Reading a minibinder interface on an archaeal DUF504 protein

The starting design was a helical minibinder of 94 residues, modelled with its second and third helices lying across the strands and a neighbouring loop of an archaeal DUF504 domain-containing protein. All structures and effects here came from computation rather than experiment.

Target: MAELKGKSVRSVINRVLWDHSMSPEDFKAVYADRFEGSCKEFSLADVERIEGSFIILKSGTLIPLHRIRKIYDAKTGETMISR

Starting binder: MSEPEREFRRYVREAEREAREIRRLFREKIEREPRSEEEYRRLLRRDREGVIEPFEDFEAAVRLALRTGDEDLYRRVIEFGRQAIRKARRLLRQ

In silico complex, binder last:
């Protein structure tokens, strides 16, 4: 957890997905959804991959990386990204 | 050029034409409808957040899909474009 401070959205998501000691279902991301005019939330377990400047969800949704506002560990309450 | 890419580029050209028309109509809406400074600023924000920014994101997604040649991305970007246009047209009607 402490080793993720000061990291980019891309690096935080990639670390959670690649690090076998982390469970992606414990982490949540909040993004600004311009289609609904509100913030929405997804689990990092729903991420299929990051491609270029986009997060690709297993559902098929494309989310621009710059729309991410927060990433946090829902198990501990610790915030990894806030902006 | 592959057939899926040709179809994708055809969609993109059509979507970009529609986006330009929507942008023109939104400019006219902003020039004609507000009756106060508050209404003017509200429409500018709606244009920026609900029209301009989603179309910019769409163009970035188009560039990504064409760079990678990923047919799965073609489908996802088309859906993104459809959502952006639907939202923008709904805002025009408000």

On helix 2, binder E53 and D57 formed salt bridges with target R67, and E53 also paired with target R34. Binder A60, A61 and L64 covered target F54, while the connecting loop set D70 against target R49. On helix 3, binder R76 reached target E48, and F80, Q83 and K87 rested on target F35. Each step was made on the best design so far, called the reference, and compared with it.

The first step, D57M/R76Q, was predicted to leave the binder far less able to bind, and no reliable pose emerged. Binder D57 had bridged to target R67 and hydrogen-bonded to H66. Binder R76 had paired with target E48, lain along I56 and L62, and hydrogen-bonded to the backbone of L57 and G60. Neutral side chains cannot keep those salt bridges, a plausible cause, although the two replacements were not separated.

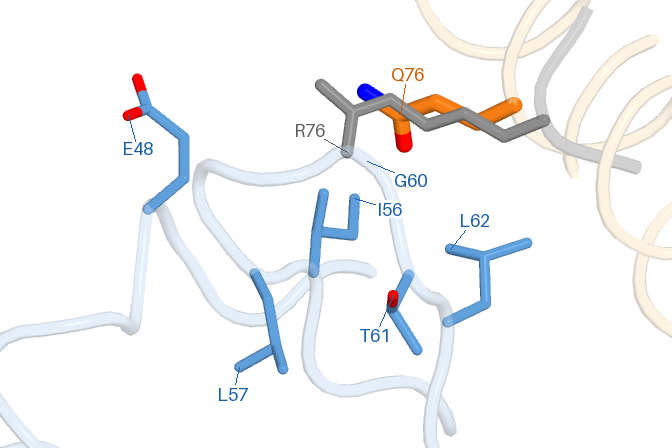
R76Q beside target E48, I56, L57, G60 and L62, with the old side chain gray, the new one orange and target residues blue. Throughout, dashed lines are the polar contacts of just the one model drawn; only those that persist from model to model count as bonds in the text.

With E49S, predicted affinity fell below the reference. The binder's glutamate had packed against target R34, which the shorter serine only grazed. Lost reach, or lost negative charge near an arginine, may have been responsible.

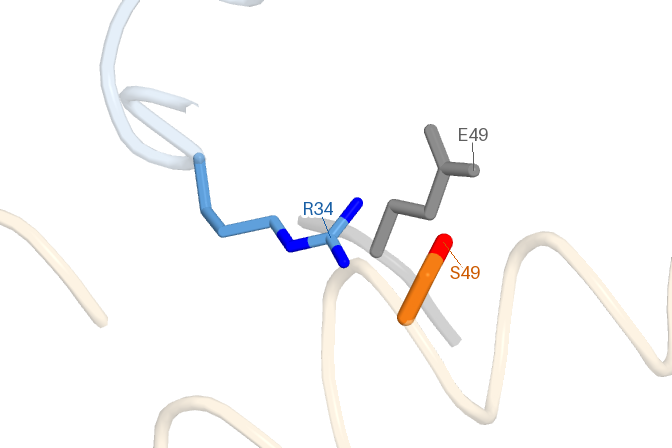
E49S with target R34.

L25Q/P54G was classed as affinity-enhancing in the prediction and became the reference. Binder position 25, on helix 1, had no stable target contact either way. Binder P54 had brushed target R34 and F35, whereas glycine brushed target R67. Binder F80 moved from target F35 to F54 and L62, and D57 gained packing on target H66, while binder E49 and Q83 lost their packing on target R34 and F35, respectively. Removing a proline may have let helix 2 settle differently, but neither replacement was tried alone.

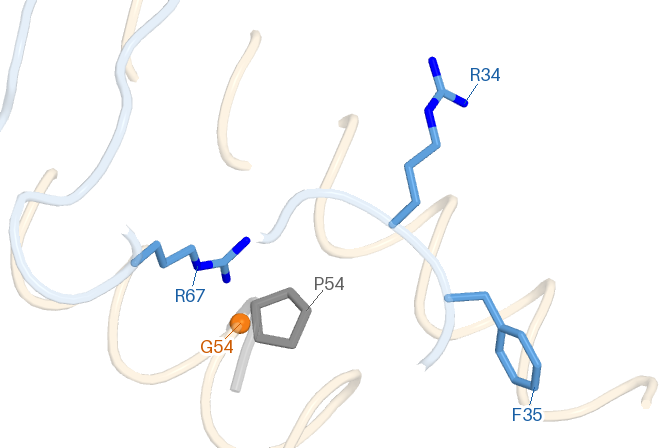
P54G with target R34, F35 and R67.

The T68V/F80M variant was expected to bind less well than the reference. Binder V68 packed on target E51, which threonine had hardly reached. Binder F80 had covered target F54, L62 and P64, but methionine kept only F54. Binder E53 gained a salt bridge to target R67, and D57 lost its packing on target H66. These mixed changes did not single out a cause.

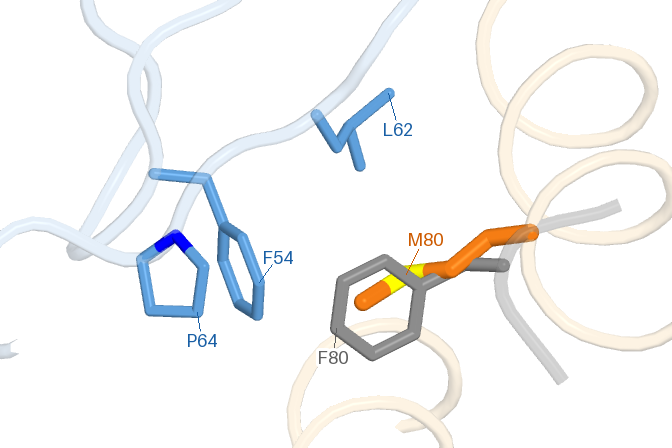
F80M with target F54, L62 and P64.

For D57P, computed affinity dropped sharply, with no dependable binding pose. The binder's aspartate had packed on target P64 and H66, hydrogen-bonded to H66 and paired with R67. Proline offers neither the charge nor that hydrogen bond and tends to kink a helix, so both chemistry and backbone shape probably suffered.

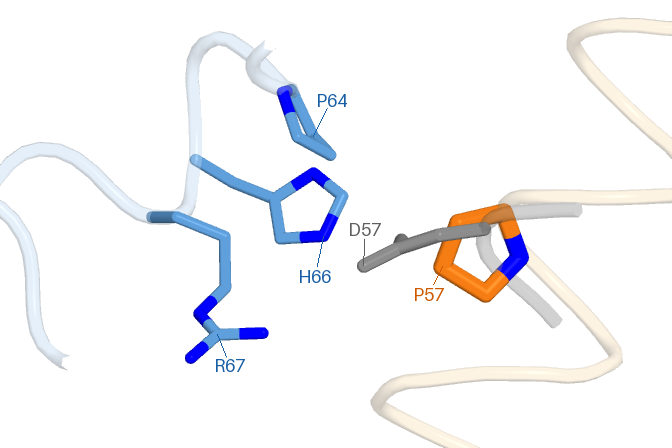
D57P with target P64, H66 and R67.

L64V/R67E/V77M came out as strongly affinity-reducing in the model, which could not place it convincingly. Binder L64 had packed on target E51 and F54, binder V77 had just reached target L62, and the binder's own R67 had no lasting contact. Valine is shorter than leucine and less suited to helices, so it may have left target F54 poorly covered, but the other replacements could also have contributed.

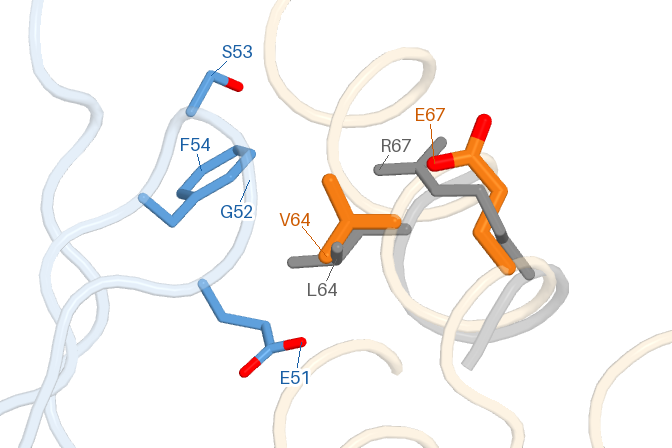
L64V and R67E with target E51, G52, S53 and F54.

V62A/R93E was predicted to weaken binding. Neither binder position held a steady target contact before or after. Binder R90 gained packing on target F35 and binder K87 left the like-charged target R67, neither of which explained the loss. An effect on the binder's own fold or overall charge was possible.

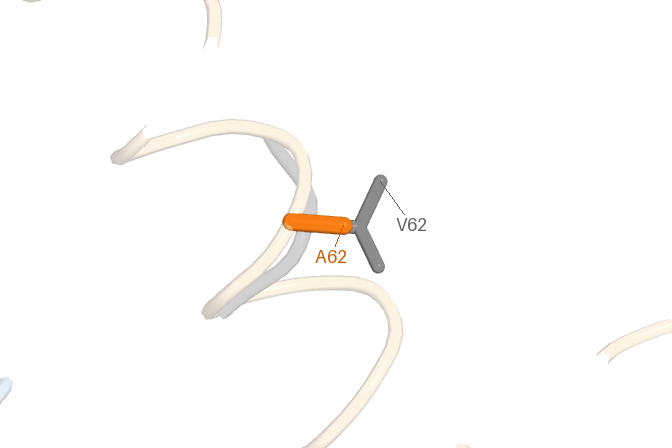
V62A, with no target residue close enough to be drawn.

With Y40R/G50S/F80M, predicted affinity improved, and all three replacements were carried into the new reference. Binder position 40 stayed off the interface, S50 packed on target R34 where glycine had made no steady contact, and M80 only skimmed target F54 and L62. Binder A84 and K87 gained packing on target F35, and E53 gained a salt bridge to target R67, though D57 lost packing on H66. Serine also suits a helix better than glycine does. Since F80M had now appeared in both a loss and a gain, its own contribution remained unclear.

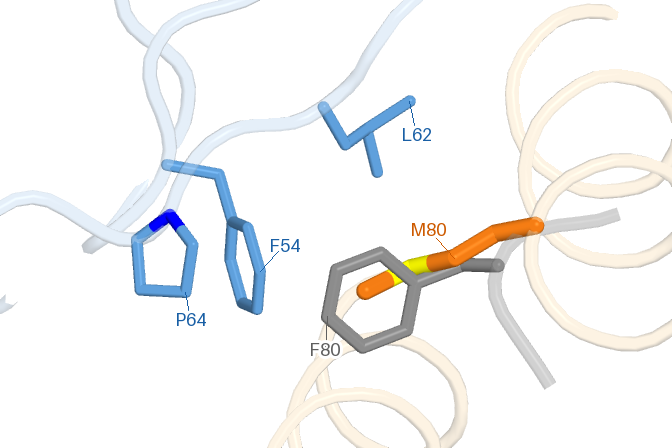
F80M with target F54, L62 and P64.

E53K/A60F/M80R was classed as a large predicted loss and yielded no credible pose. Binder E53 had bridged target R34 and R67, so lysine would put a positive charge between arginines. Phenylalanine might crowd target F54 where binder A60 had fitted, and binder R80 would bring a charge toward the nonpolar target F54 and L62. Any of these could have mattered.

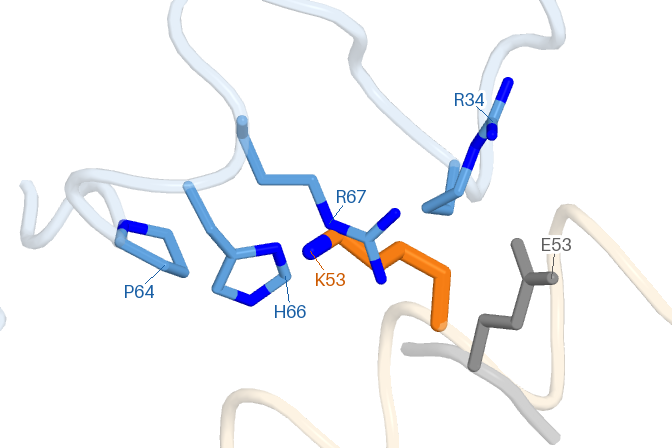
E53K, laid onto the earlier design's pose, with target R34, P64, H66 and R67.

The D57E variant was expected to be less able to bind. Glutamate kept the aspartate's packing on target P64 and its salt bridge to R67, and added packing on H66 and R67 and a hydrogen bond to H66. However, binder E53 lost its bridge to target R34, A84 left target F35, and K87 came close to the like-charged target R34. The longer side chain seems to have bought local contacts at the expense of the surrounding fit.

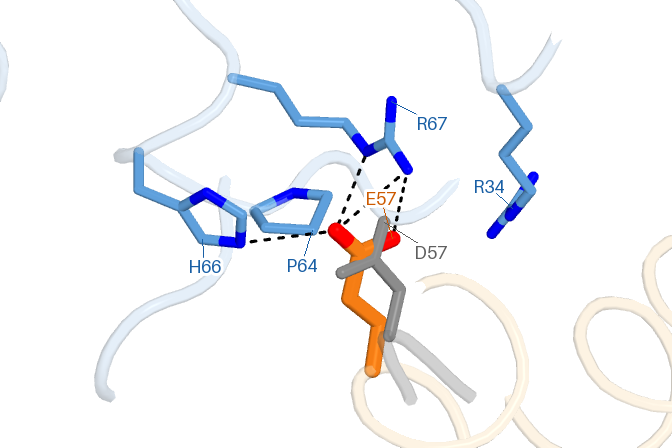
D57E with target R34, P64, H66 and R67.

For I78V, predicted affinity stayed about the same, and the reference was kept. Neither side chain at this helix 3 position engaged the target, and the binder apparently tolerated the loss of a methyl group.

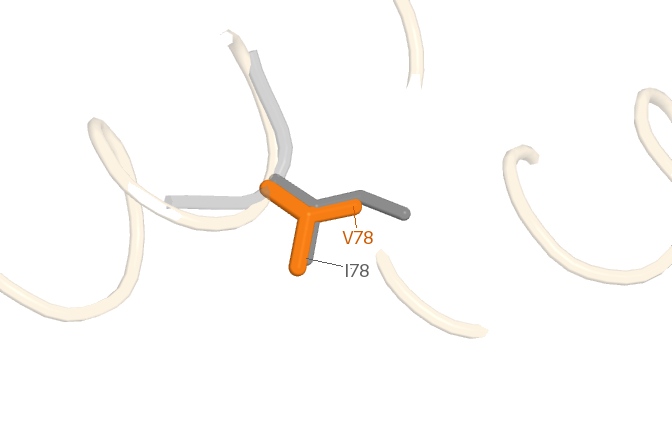
I78V, with no target residue near enough to show.

K87E was affinity-reducing in the prediction. The binder's lysine had formed salt bridges with target D33 and E36 and packed on F35, despite sitting near target K40. Glutamate kept only the F35 packing, and binder R76 also lost contact with target I56. The acidic pair presumably counted for more than the nearby lysine, favoring a positive charge here.

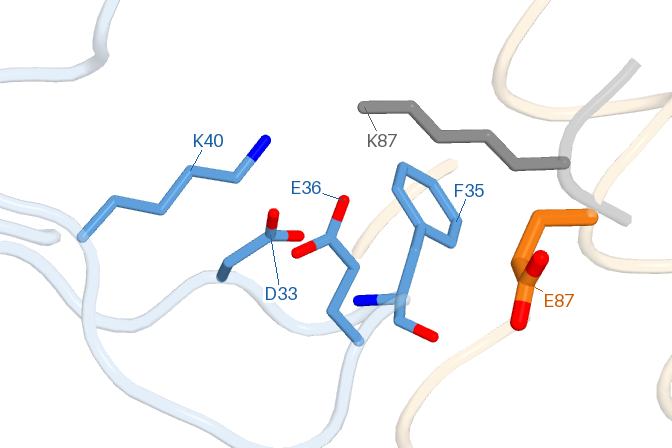
K87E with target D33, F35, E36 and K40.

E53Q/L64I/D72E was predicted to bind far more weakly, and the model found no trustworthy pose. Glutamine removed the charge that binder E53 had offered target R34 and R67. Isoleucine moved the branch point of binder L64, which had lain on target E51 and F54, while binder position 72, previously near target E48, stayed acidic. The replacements looked conservative, but two altered close contacts, and their effects could not be untangled.

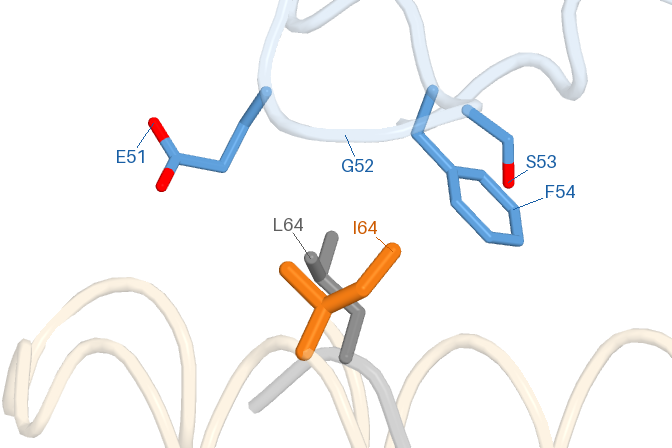
L64I with target E51, G52, S53 and F54.

With L73Y/A84V, computed affinity fell far below the reference. Binder L73 had only lightly touched target R49, E51 and I56, whereas tyrosine hydrogen-bonded to R49 and packed on E51. Binder V84 lost alanine's contact with target F35. Although binder R76 gained a hydrogen bond to the backbone of target G60, the salt bridges from binder E53, D70 and R76 to target R67, R49 and E48, respectively, disappeared. The added bulk may have shifted the binder out of register.

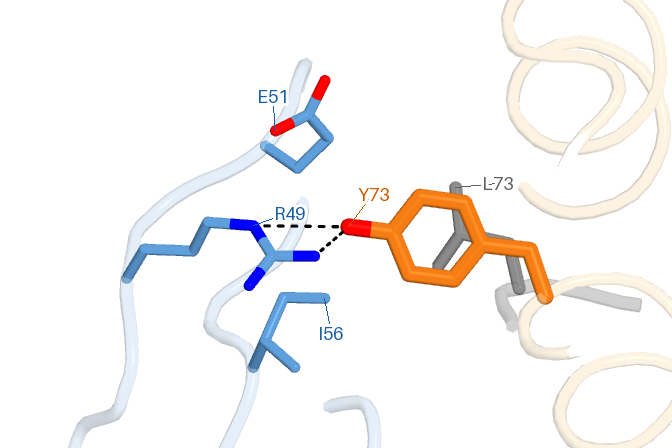
L73Y with target R49, E51 and I56.

D57N/A61V was classed as strongly affinity-reducing by the calculation and had no well-defined pose. Asparagine resembles binder D57 in shape but cannot form its salt bridge with target R67. Valine added a branch where binder A61 had sat against target F54. Lost charge, crowding or both could account for the result.

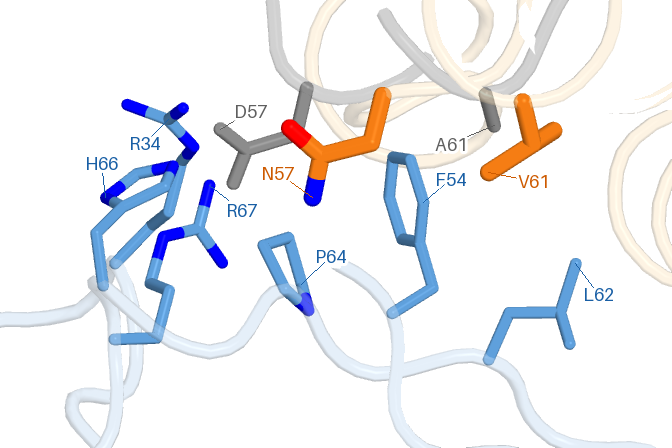
D57N and A61V with target R34, F54, L62, P64, H66 and R67.

The G54W/D57Y variant was expected to bind much less well and could not be positioned reliably. Binder G54 had lain just within reach of target F35, and D57 had met target P64 and R67. Two large rings probably overfilled this stretch of helix 2, and tyrosine also gave up the negative charge.

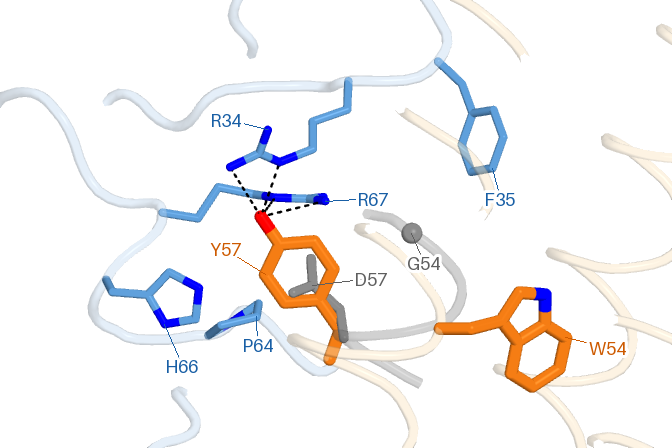
G54W and D57Y with target R34, F35, P64, H66 and R67.

For R90K, predicted affinity rose, making it the reference. The binder's arginine had formed a salt bridge with target E36, while lysine made no persistent contact. Binder A88 gained packing on target F35, so releasing the bridge may have let helix 3 sit more closely around that ring.

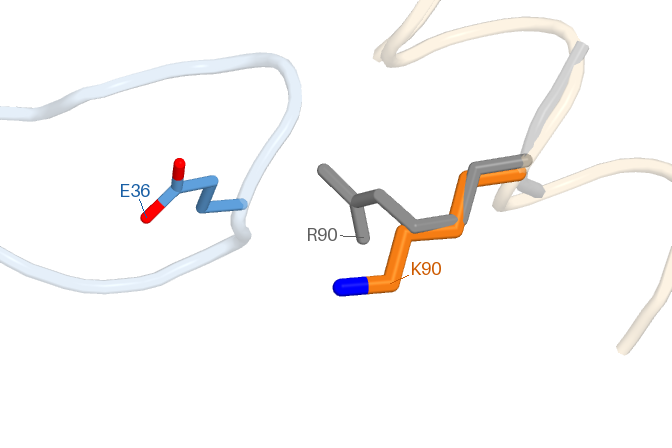
R90K with target E36.

The best design overall carried L25Q/Y40R/G50S/P54G/F80M/R90K. It had a confidently modelled interface and was predicted to bind far better than the start.

Final binder: MSEPEREFRRYVREAEREAREIRRQFREKIEREPRSEEERRRLLRRDRESVIEGFEDFEAAVRLALRTGDEDLYRRVIEMGRQAIRKARKLLRQ

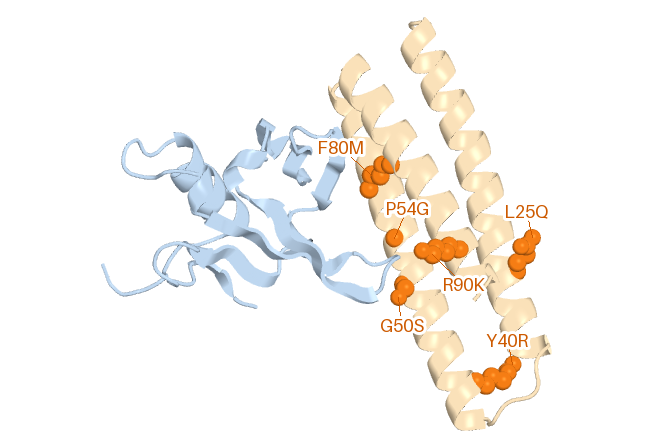
The whole final complex, with the target pale blue, the binder pale orange and side chains that differ from the start as orange spheres.

Taken together, the predictions favored nonpolar cover for two target phenylalanines, flanked by matched charges. Target F54 took the small binder A60 and A61 alongside L64, and target F35 ended up among binder V51, F55, A84, A88, L91 and the stem of K87. Target R34 and R67 were served by acidic binder residues, with glutamate at 53 and specifically aspartate at 57. Binder D70 paired with target R49, R76 with target E48 and the backbone of L57, and K87 with target D33 and E36. The single replacements argued most clearly for keeping binder D57 and K87, and for lysine over arginine at 90. The combined steps suggested, less firmly, avoiding loss of charge at binder 53 and 76, extra bulk at 54, 60, 61, 73 and 84, and beta-branched residues at 64. An added contact was not enough on its own, since the predictions favored designs that kept the wider interface seated.